A binder to this site on the ribosome silencing factor from Parolsenella had two chemical demands to reconcile: acidic loops called for complementary charges and hydrogen bonds, while neighbouring aromatic and aliphatic side chains offered nonpolar surface to bury. All structures and binding effects described here were computational predictions, not measurements.

Target sequence: MTQPMDVAREAALAADAKKATDIVALDVRGLSDVADAIVVCTAANSRLASSVVDEVEDRLRSRFGLSALSVTGENDGPWVLADFGDVLVHVFSPEGRDYYRIERLWGDAPAIDVAFED

Starting minibinder, 87 residues: GNFSKEELEKLERLKREMKRHHDYFMENGLDPNKLFLKYIARSALRKLFKGEKIELDVDVEVDEEEGILYVTVSSGDNEKTLTIKKQ

Predicted starting complex, target first:
């Protein structure tokens, strides 16, 4: 069975592999009716945002057989949302990340420990 | 038409989720992002109504002057508007 926290970790690792920054994964179980985990990251430009979304989709499909239910927003815009069911992945432009600071909406959520690699 | 009691209870959970987002925007002086709010509502509906054979649509409108978020959920002829005010 696919575990949402493992999905969130893989999504965060995929984003890191594509040079997203300020990557945060949050356990929102008991706090949200929309998801079990939320991953938030920053892509420096539209090309990187597209690359991040593609890599997340590729790795979640490869590891879990999991496809996005929707990917919404513009890569040129401040905010892209990829919905994987129990896990939501937010990719922000730097300006959108600084403006919305959406992880603060979930300020009481425990962070999911992600073992990033260099 | 009318939503069932169980469906209305799920819509109250949606209202709570949307209120969390709306209050966050209002408390921080952020311009509402209707597209984001619409997609969060769609994601919440999908999760809340998982496994049910009901087709749901959602739309979001914001009255910035009054600080009111309107979330309209529809299925065929059934429609319910959730009114979310700033606390």
């Amino acid at each position: 069975m696919t575990q949402p926290m493992d999905v969130a970790r893989e999504a965060a690792l995929a984003a890191d592999a594509k040079k997203a920054t300020d990557i945060v994964a949050l356990d929102v179980r008991g706090l949200s009716d929309v998801a079990d985990a939320i991953v938030v990251c920053t892509a420096a430009n539209s090309r990187l945002a597209s690359s991040v979304v593609d890599e997340v989709e590729d790795r979640l499909r490869s590891r879990f057989g999991l496809s996005a239910l929707s990917v919404t927003g513009e890569n040129d815009g401040p905010w892209v949302l990829a919905d994987f069911g129990d896990v939501l992945v937010h990719v922000f432009s730097p300006e959108g990340r600084d403006y919305y600071r959406i992880e603060r909406l979930w300020g009481d959520a425990p962070a999911i420990d992600v073992a990033f690699e260099d | 038409g009318n939503f069932s009691k169980e469906e209305l209870e799920k819509l109250e959970r949606l209202k709570r989720e949307m209120k969390r987002h709306h209050d966050y925007f209002m408390e921080n002086g952020l311009d509402p992002n209707k597209l984001f709010l619409k997609y969060i509502a769609r994601s919440a509906l999908r999760k809340l109504f998982k496994g049910e054979k009901i087709e749901l649509d959602v739309d979001v409108e914001v009255d910035e002057e009054e600080g009111i978020l309107y979330v309209t959920v529809s299925s065929g002829d059934n429609e319910k508007t959730l009114t979310i005010k700033k606390q």

The binder's first helix ran from target Asp33 to the helical patch around target Leu105. The following loop met target Tyr99 and Tyr100, and the second helix crossed the target's strands towards its Asp36 and Asp86. Each mutant was derived from and compared with the current lead, initially this design.

The first mutant, p.Arg20Lys with p.Leu35Val and p.Lys50Arg, was predicted to be neutral. In the first helix, Lys20 stayed against target Trp106 but hydrogen-bonded to the backbone of target Leu31 instead of Leu105. Val35 made no lasting contact, and a new salt bridge from loop residue Arg50 to target Asp86 came with no net gain. The starting design was retained.

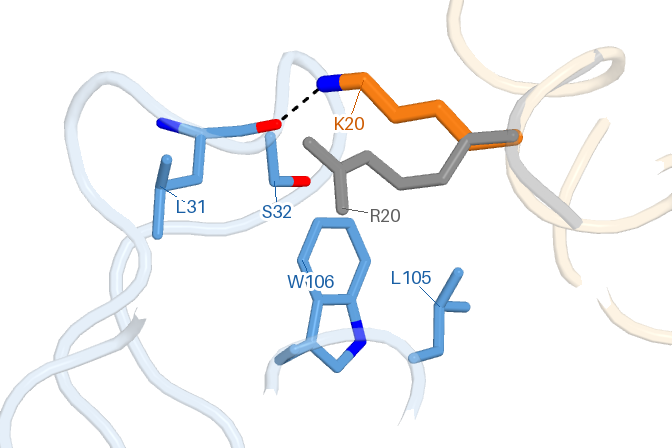
The p.Arg20Lys site, with the old side chain in gray, the new one in orange, and target Leu31, Ser32, Leu105 and Trp106 in blue. The close-ups each come from a single predicted structure, whose polar contacts are dashed; the text follows the consensus of the predictions, so the two can differ.

Combining p.Arg13Glu, p.Arg16Lys and p.Tyr24Val in the first helix was predicted to be strongly deleterious. No reliable binding mode emerged. Both arginines had paired with target Asp33, which a glutamate might repel, and valine was probably too short to replace Tyr24 against target Ile102, Arg104 and Leu105.

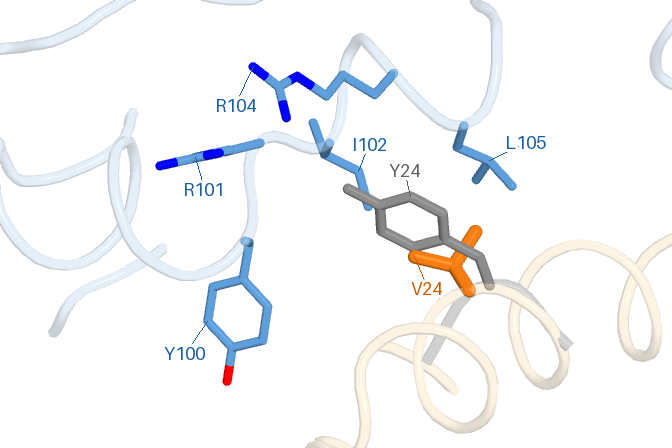
The p.Tyr24Val site, with the mutant superimposed on the earlier design's pose, beside target Tyr100, Arg101 and Leu105.

A mutant carrying p.Arg20Ile, p.Ile40Glu and p.Ala44Leu greatly underperformed in silico, and its placement was uncertain. Isoleucine could not reproduce the Arg20 hydrogen bond to target Leu105. In the second helix, Glu40 may have brought charge near nonpolar target Val34, Leu81 and Leu88, while Leu44 may have crowded the interface.

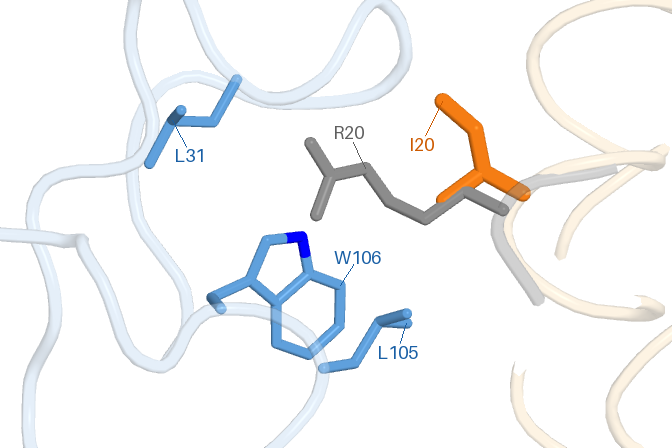
The p.Arg20Ile mutation beside target Leu31, Leu105 and Trp106.

The pair p.Asp31Trp and p.Leu48Tyr was predicted to be deleterious. Neither ring found a new partner: loop position 31 kept its backbone hydrogen bond to target Tyr99, and position 48 still rested on target Asp33. Meanwhile, the first helix lost some packing against target Ser32, Asp33 and Trp106.

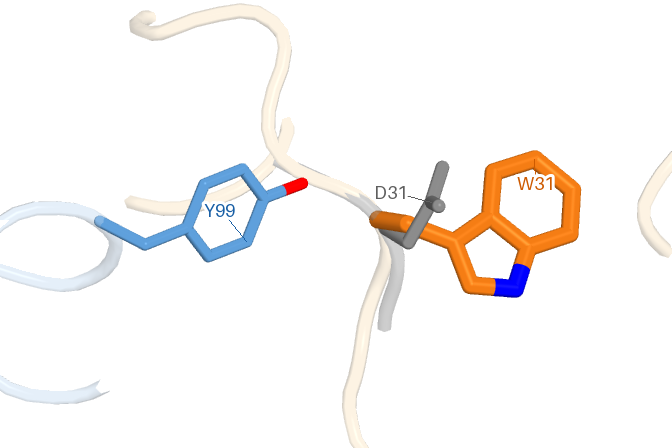
The p.Asp31Trp mutation next to target Tyr99.

With p.Glu17Ala, p.Tyr24His and p.Phe36Tyr, the design underperformed in silico. Ala17 gave up hydrogen bonds to target Ser32 and Asp33. The smaller ring of His24 preserved those to the target backbone at Tyr100 and Arg101 but no longer covered Ile102 or Arg104, and Tyr36 lost target His90. Any of these losses could have contributed.

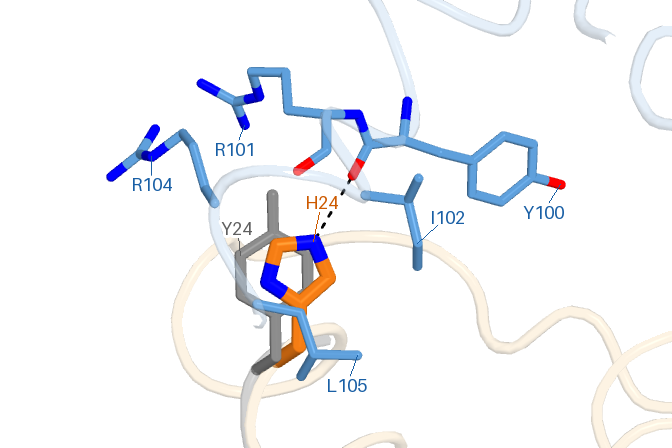
The p.Tyr24His mutation among target Tyr100, Arg101, Ile102, Arg104 and Leu105.

Introducing p.Arg20Trp, p.Leu30Trp and p.Asn33Ala was predicted to be strongly deleterious. The complex could not be modelled with confidence. The original side chains had engaged target Leu105, Trp106, Tyr99 and Tyr100, so added bulk and lost hydrogen bonding there were both plausible causes.

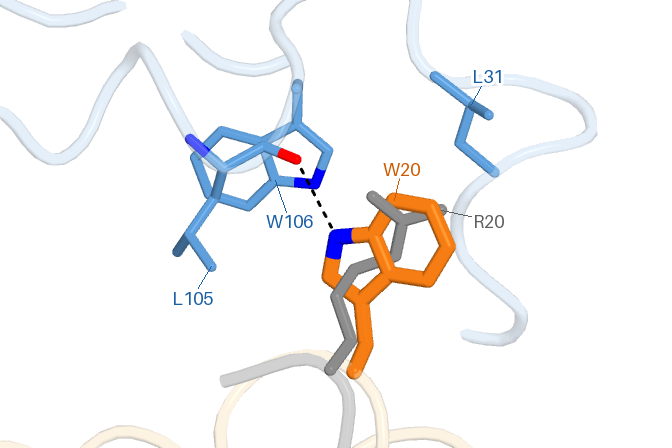
The p.Arg20Trp mutation near target Leu31, Leu105 and Trp106.

The mutant bearing p.His21Tyr, p.Phe36Gln and p.Tyr39Ala outperformed the current lead in silico by a wide margin. Where Phe36 had lain against target Trp79 and His90, Gln36 hydrogen-bonded to the target backbone at Thr72 and Trp79 and to the Thr72 side chain. Its amide apparently suited these exposed strand groups, and the smaller Ala39, still touching target Thr72, may have made room. Tyr21 covered target Leu105 and Trp106, as histidine had. The contributions could not be separated, and all three mutations were carried forward.

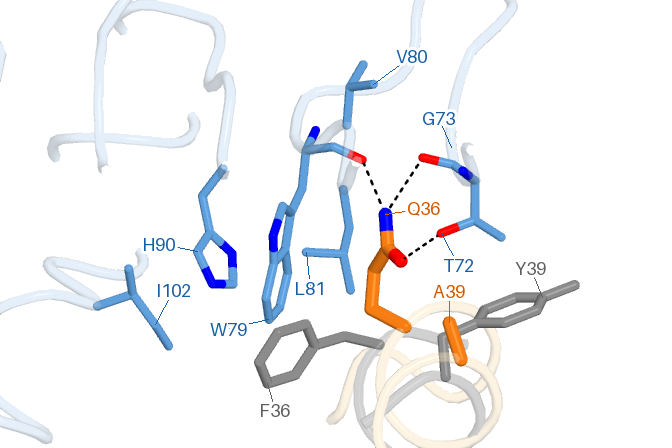
The p.Phe36Gln and p.Tyr39Ala mutations with target Thr72, Trp79, Leu81 and His90.

Next, p.Glu17Asn with p.Ala39Ile was predicted to be deleterious. Asn17 replaced a like-charge approach to target Asp33 with a hydrogen bond, and Ile39 reached target Leu81. Both looked favorable locally, but binder Arg16 lost its salt bridge to target Asp33, which may have outweighed them.

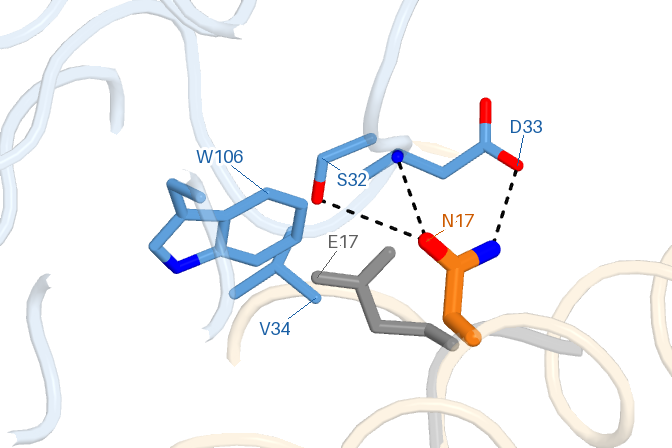
The p.Glu17Asn mutation beside target Ser32, Asp33 and Val34.

Together, p.Arg20Trp and p.Asn33Leu severely underperformed in silico. Trp20 spread over target Leu31, Ser32, Leu105 and Trp106, but lacked the arginine's hydrogen bond and its salt bridge to target Asp108. Leu33 touched target Tyr100 without hydrogen-bonding to it. Extra nonpolar contact seemed a poor substitute for these polar interactions.

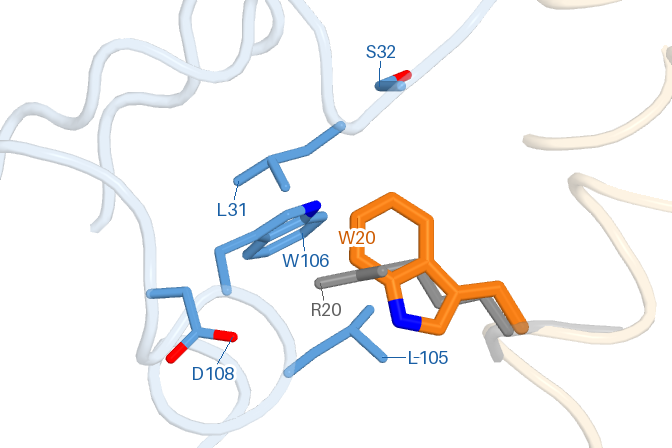
The p.Arg20Trp mutation with target Leu31, Leu105, Trp106 and Asp108.

The set p.Arg20Ile, p.Leu35Phe and p.Leu48Val was predicted to be deleterious. Ile20 retained packing on target Leu105 and Trp106 but none of the arginine's polar contacts, a possible cause. In the second helix, Phe35 only grazed target Thr72 and Gly73, and the shorter Val48 largely withdrew from target Val34.

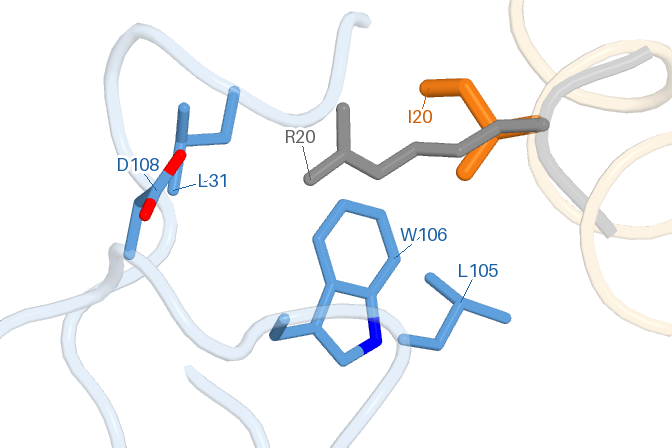
The p.Arg20Ile mutation near target Leu105, Trp106 and Asp108.

Adding p.Arg16His and p.Gln36Tyr gave a mutant that greatly underperformed in silico. His16 lost the salt bridge to target Asp33. Tyr36 still hydrogen-bonded to the backbone of target Trp79 but left Thr72, suggesting that a rigid ring could not span the two as glutamine had.

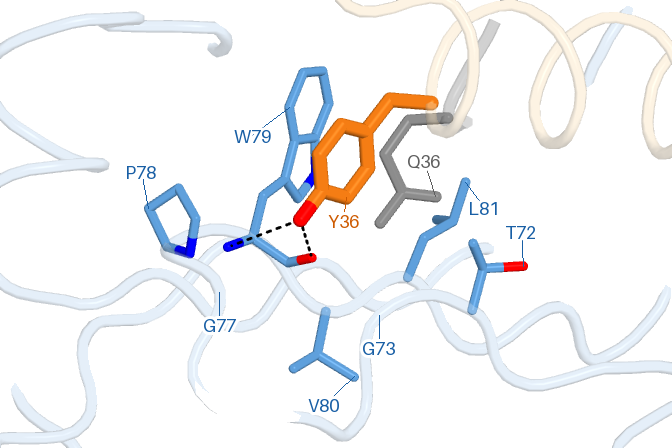
The p.Gln36Tyr mutation among target Thr72, Gly73, Trp79 and Leu81.

The combination of p.Phe25Trp, p.Arg46Lys and p.Leu48Glu was predicted to be highly deleterious. Trp25, in the first helix, kept target Trp79 and Tyr100 but lost Ile102. In the second, Lys46 did not maintain the salt bridge to target Asp83, and Glu48 left target Val34, perhaps because a carboxylate was disfavored near that acidic loop.

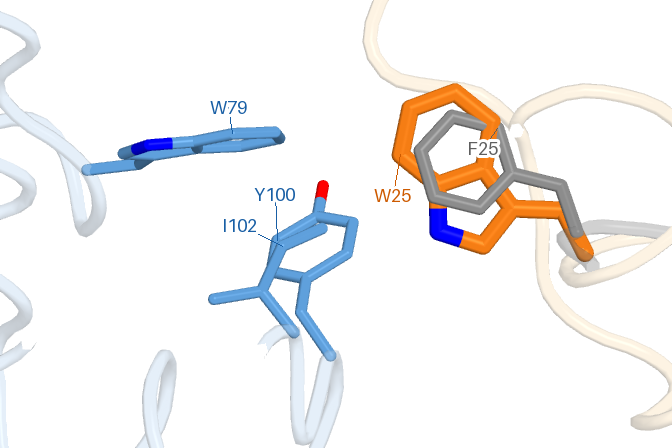
The p.Phe25Trp mutation with target Trp79, Tyr100 and Ile102.

A mutant with p.Glu17Asn, p.Arg20Lys and p.Phe25Glu underperformed in silico. Glu25 abandoned the hydrophobic cluster of target Trp79, Tyr100 and Ile102, consistent with the cost of burying charge, and Lys20 kept only packing contacts. Asn17 again coincided with loss of the salt bridge between binder Arg16 and target Asp33.

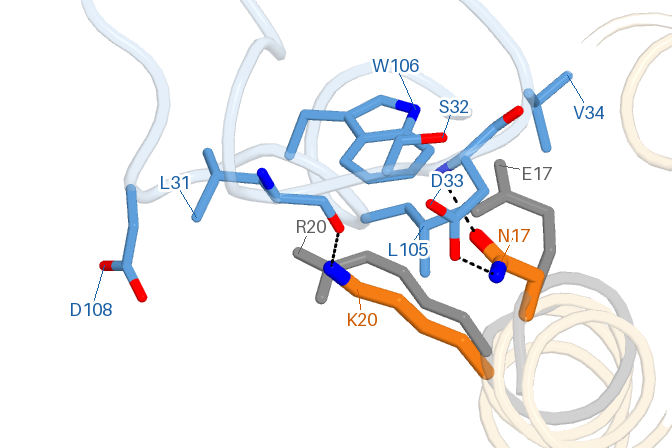
The p.Glu17Asn and p.Arg20Lys mutations beside target Asp33, Val34, Leu105 and Trp106.

Jointly, p.Tyr24Asp, p.Asp31Val and p.Asn33Glu were predicted to be deleterious. Asp24 gained a salt bridge to target Arg104 but forfeited hydrogen bonds to the target backbone at Tyr100 and Arg101, while Glu33 lost the asparagine's bond to target Tyr100. Val31 preserved its backbone contact. The new charge pair was apparently insufficient compensation.

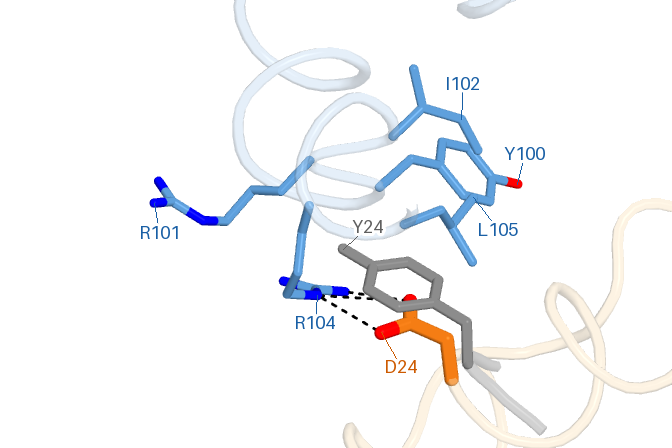
The p.Tyr24Asp mutation near target Tyr100, Arg101 and Arg104.

With p.Leu30Ile and p.Ala44Gly, the design outperformed the current lead in silico. Loop residue Ile30 lay on target Tyr99 and Tyr100 as leucine had, and Gly44 reduced contact with target Val34, so local contacts did not explain the gain. The helices may have settled differently: binder Glu17 reached target Trp106, and binder Arg20 exchanged its hydrogen bond to target Leu105 for one to Leu31 and a salt bridge to Asp33. Both mutations were kept.

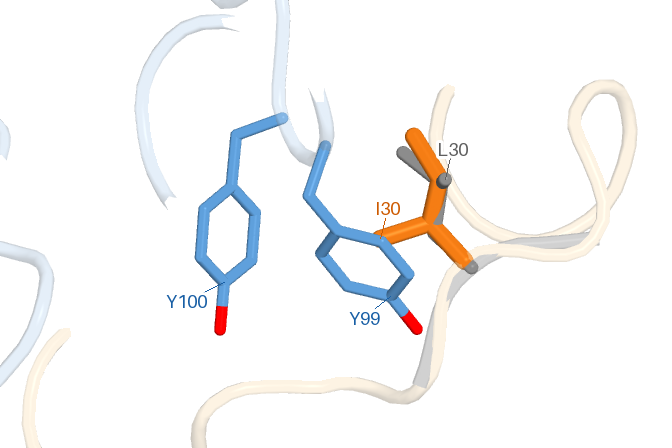
The p.Leu30Ile mutation beside target Tyr99 and Tyr100.

The pairing of p.Gln36Met and p.Ser43Ala was predicted to be neutral and was not adopted. Met36 lay against target Thr72 and Trp79 without the glutamine's hydrogen bonds, and Ala43 lost the serine's bond to target Asp83. A flexible, unbranched shape at position 36 may therefore have mattered as much as polarity, although new contacts, including binder Arg46 with target Ser70, could have compensated.

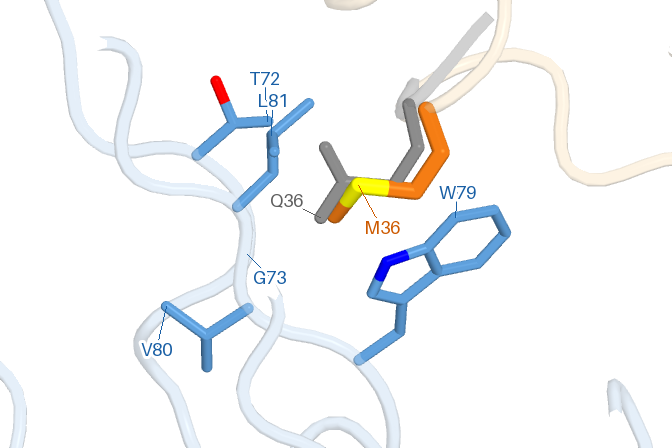
The p.Gln36Met mutation with target Thr72, Trp79 and Leu81.

Carrying p.Glu17Asp and p.Lys50Arg, the next mutant roughly matched the current lead in silico and did not replace it. Asp17 preserved the hydrogen bonds to target Ser32 and Asp33 but lost Trp106, while Arg50 again paired with target Asp86. Binder Arg20 returned to target Leu105 and Asp108, suggesting that either of its arrangements was tolerable.

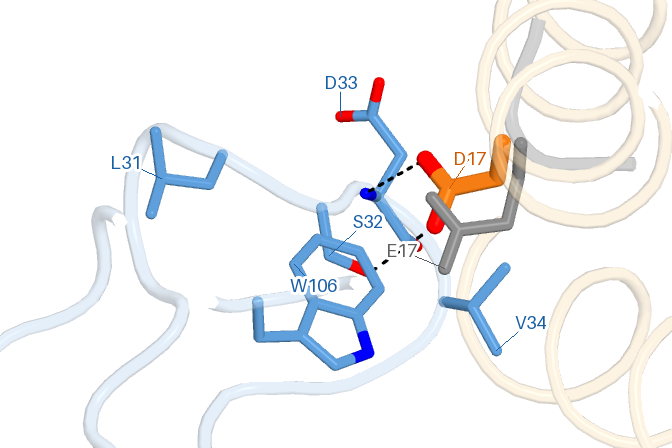
The p.Glu17Asp mutation near target Ser32, Asp33, Val34 and Trp106.

The mutations p.Arg16Lys and p.Asn33Ile were together predicted to be deleterious. Despite its charge, Lys16 did not hold target Asp33, perhaps for want of arginine's reach and broad guanidinium group. Ile33 still touched target Tyr100 but lost both the hydrogen bond to it and the contact with target Trp79.

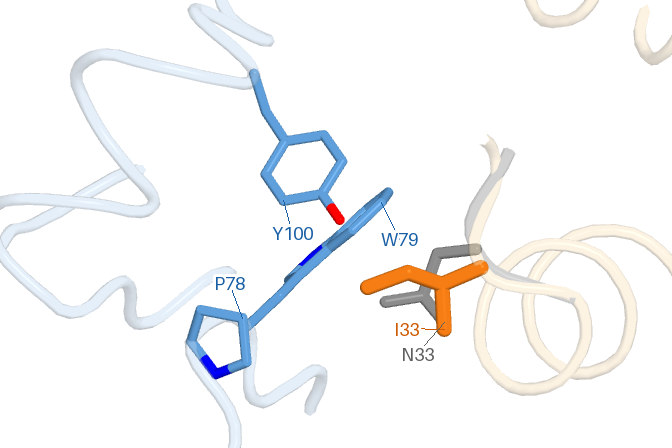
The p.Asn33Ile mutation beside target Pro78, Trp79 and Tyr100.

The mutant combining p.Arg13Asn, p.Asp31Arg and p.Ile40Arg underperformed in silico. Asn13 could not form the salt bridge to target Asp33, whereas Arg31 kept the backbone bond to target Tyr99. Position 40 moved from target Trp79 to Leu88, probably placing charge in nonpolar surroundings, and binder Gln36 lost its hydrogen bond to the side chain of target Thr72.

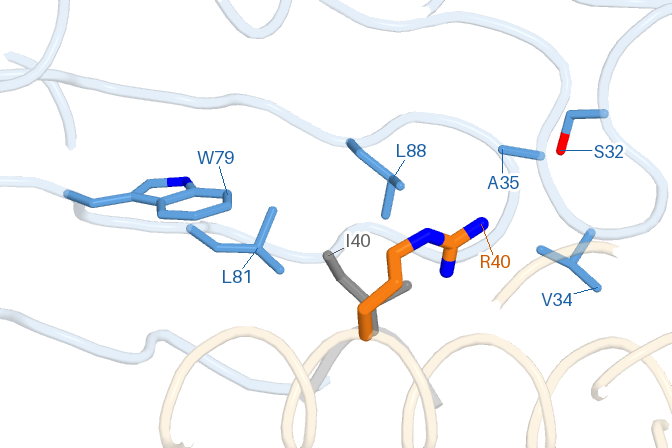
The p.Ile40Arg mutation among target Val34, Trp79, Leu81 and Leu88.

The best design overall thus carried p.His21Tyr, p.Leu30Ile, p.Phe36Gln, p.Tyr39Ala and p.Ala44Gly. It far outperformed the starting design in silico, with a confidently predicted interface.

Final sequence: GNFSKEELEKLERLKREMKRYHDYFMENGIDPNKLQLKAIARSGLRKLFKGEKIELDVDVEVDEEEGILYVTVSSGDNEKTLTIKKQ

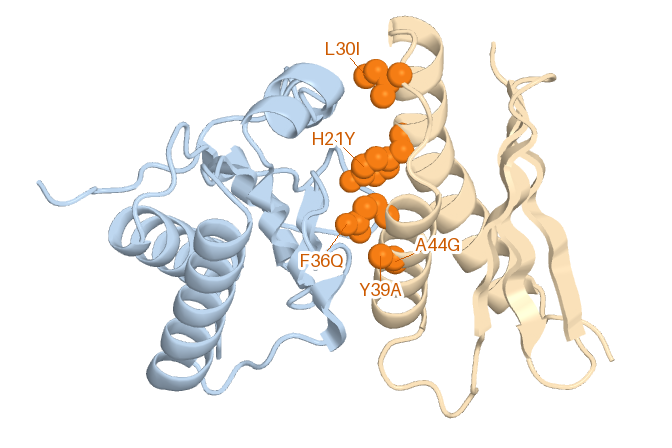
The whole final complex, with the target in pale blue, the binder in pale orange and side chains that differ from the start as orange spheres.

Because mutations were always made in groups, preferences at single positions remained inferences. Around target Asp33, the predictions favored arginines at binder positions 13, 16 and 20, with a hydrogen-bonding glutamate or aspartate at 17 despite its like charge. Binder Lys47 complemented target Asp36 and Asp86. Over the target's hydrophobic patch of Trp79, Tyr100, Ile102, Leu105 and Trp106, they favored the binder's aromatic Tyr21, Tyr24 and Phe25 and aliphatic Ile30, with Tyr24 and Asn33 supplying hydrogen bonds. In the second helix, they favored a slender glutamine or methionine at 36, nonpolar Ile40 and Leu48, and small residues at 39 and 44.

The predictions disfavored mutants that removed the arginines at 13 or 16, placed charge at 24, 25, 40 or 48, put hydrophobic side chains at 20 or 33, or set an aromatic ring at 36. Changes at 31, 35 and 50 brought no evident benefit, and an added salt bridge or extra packing was not in itself enough to improve predicted binding.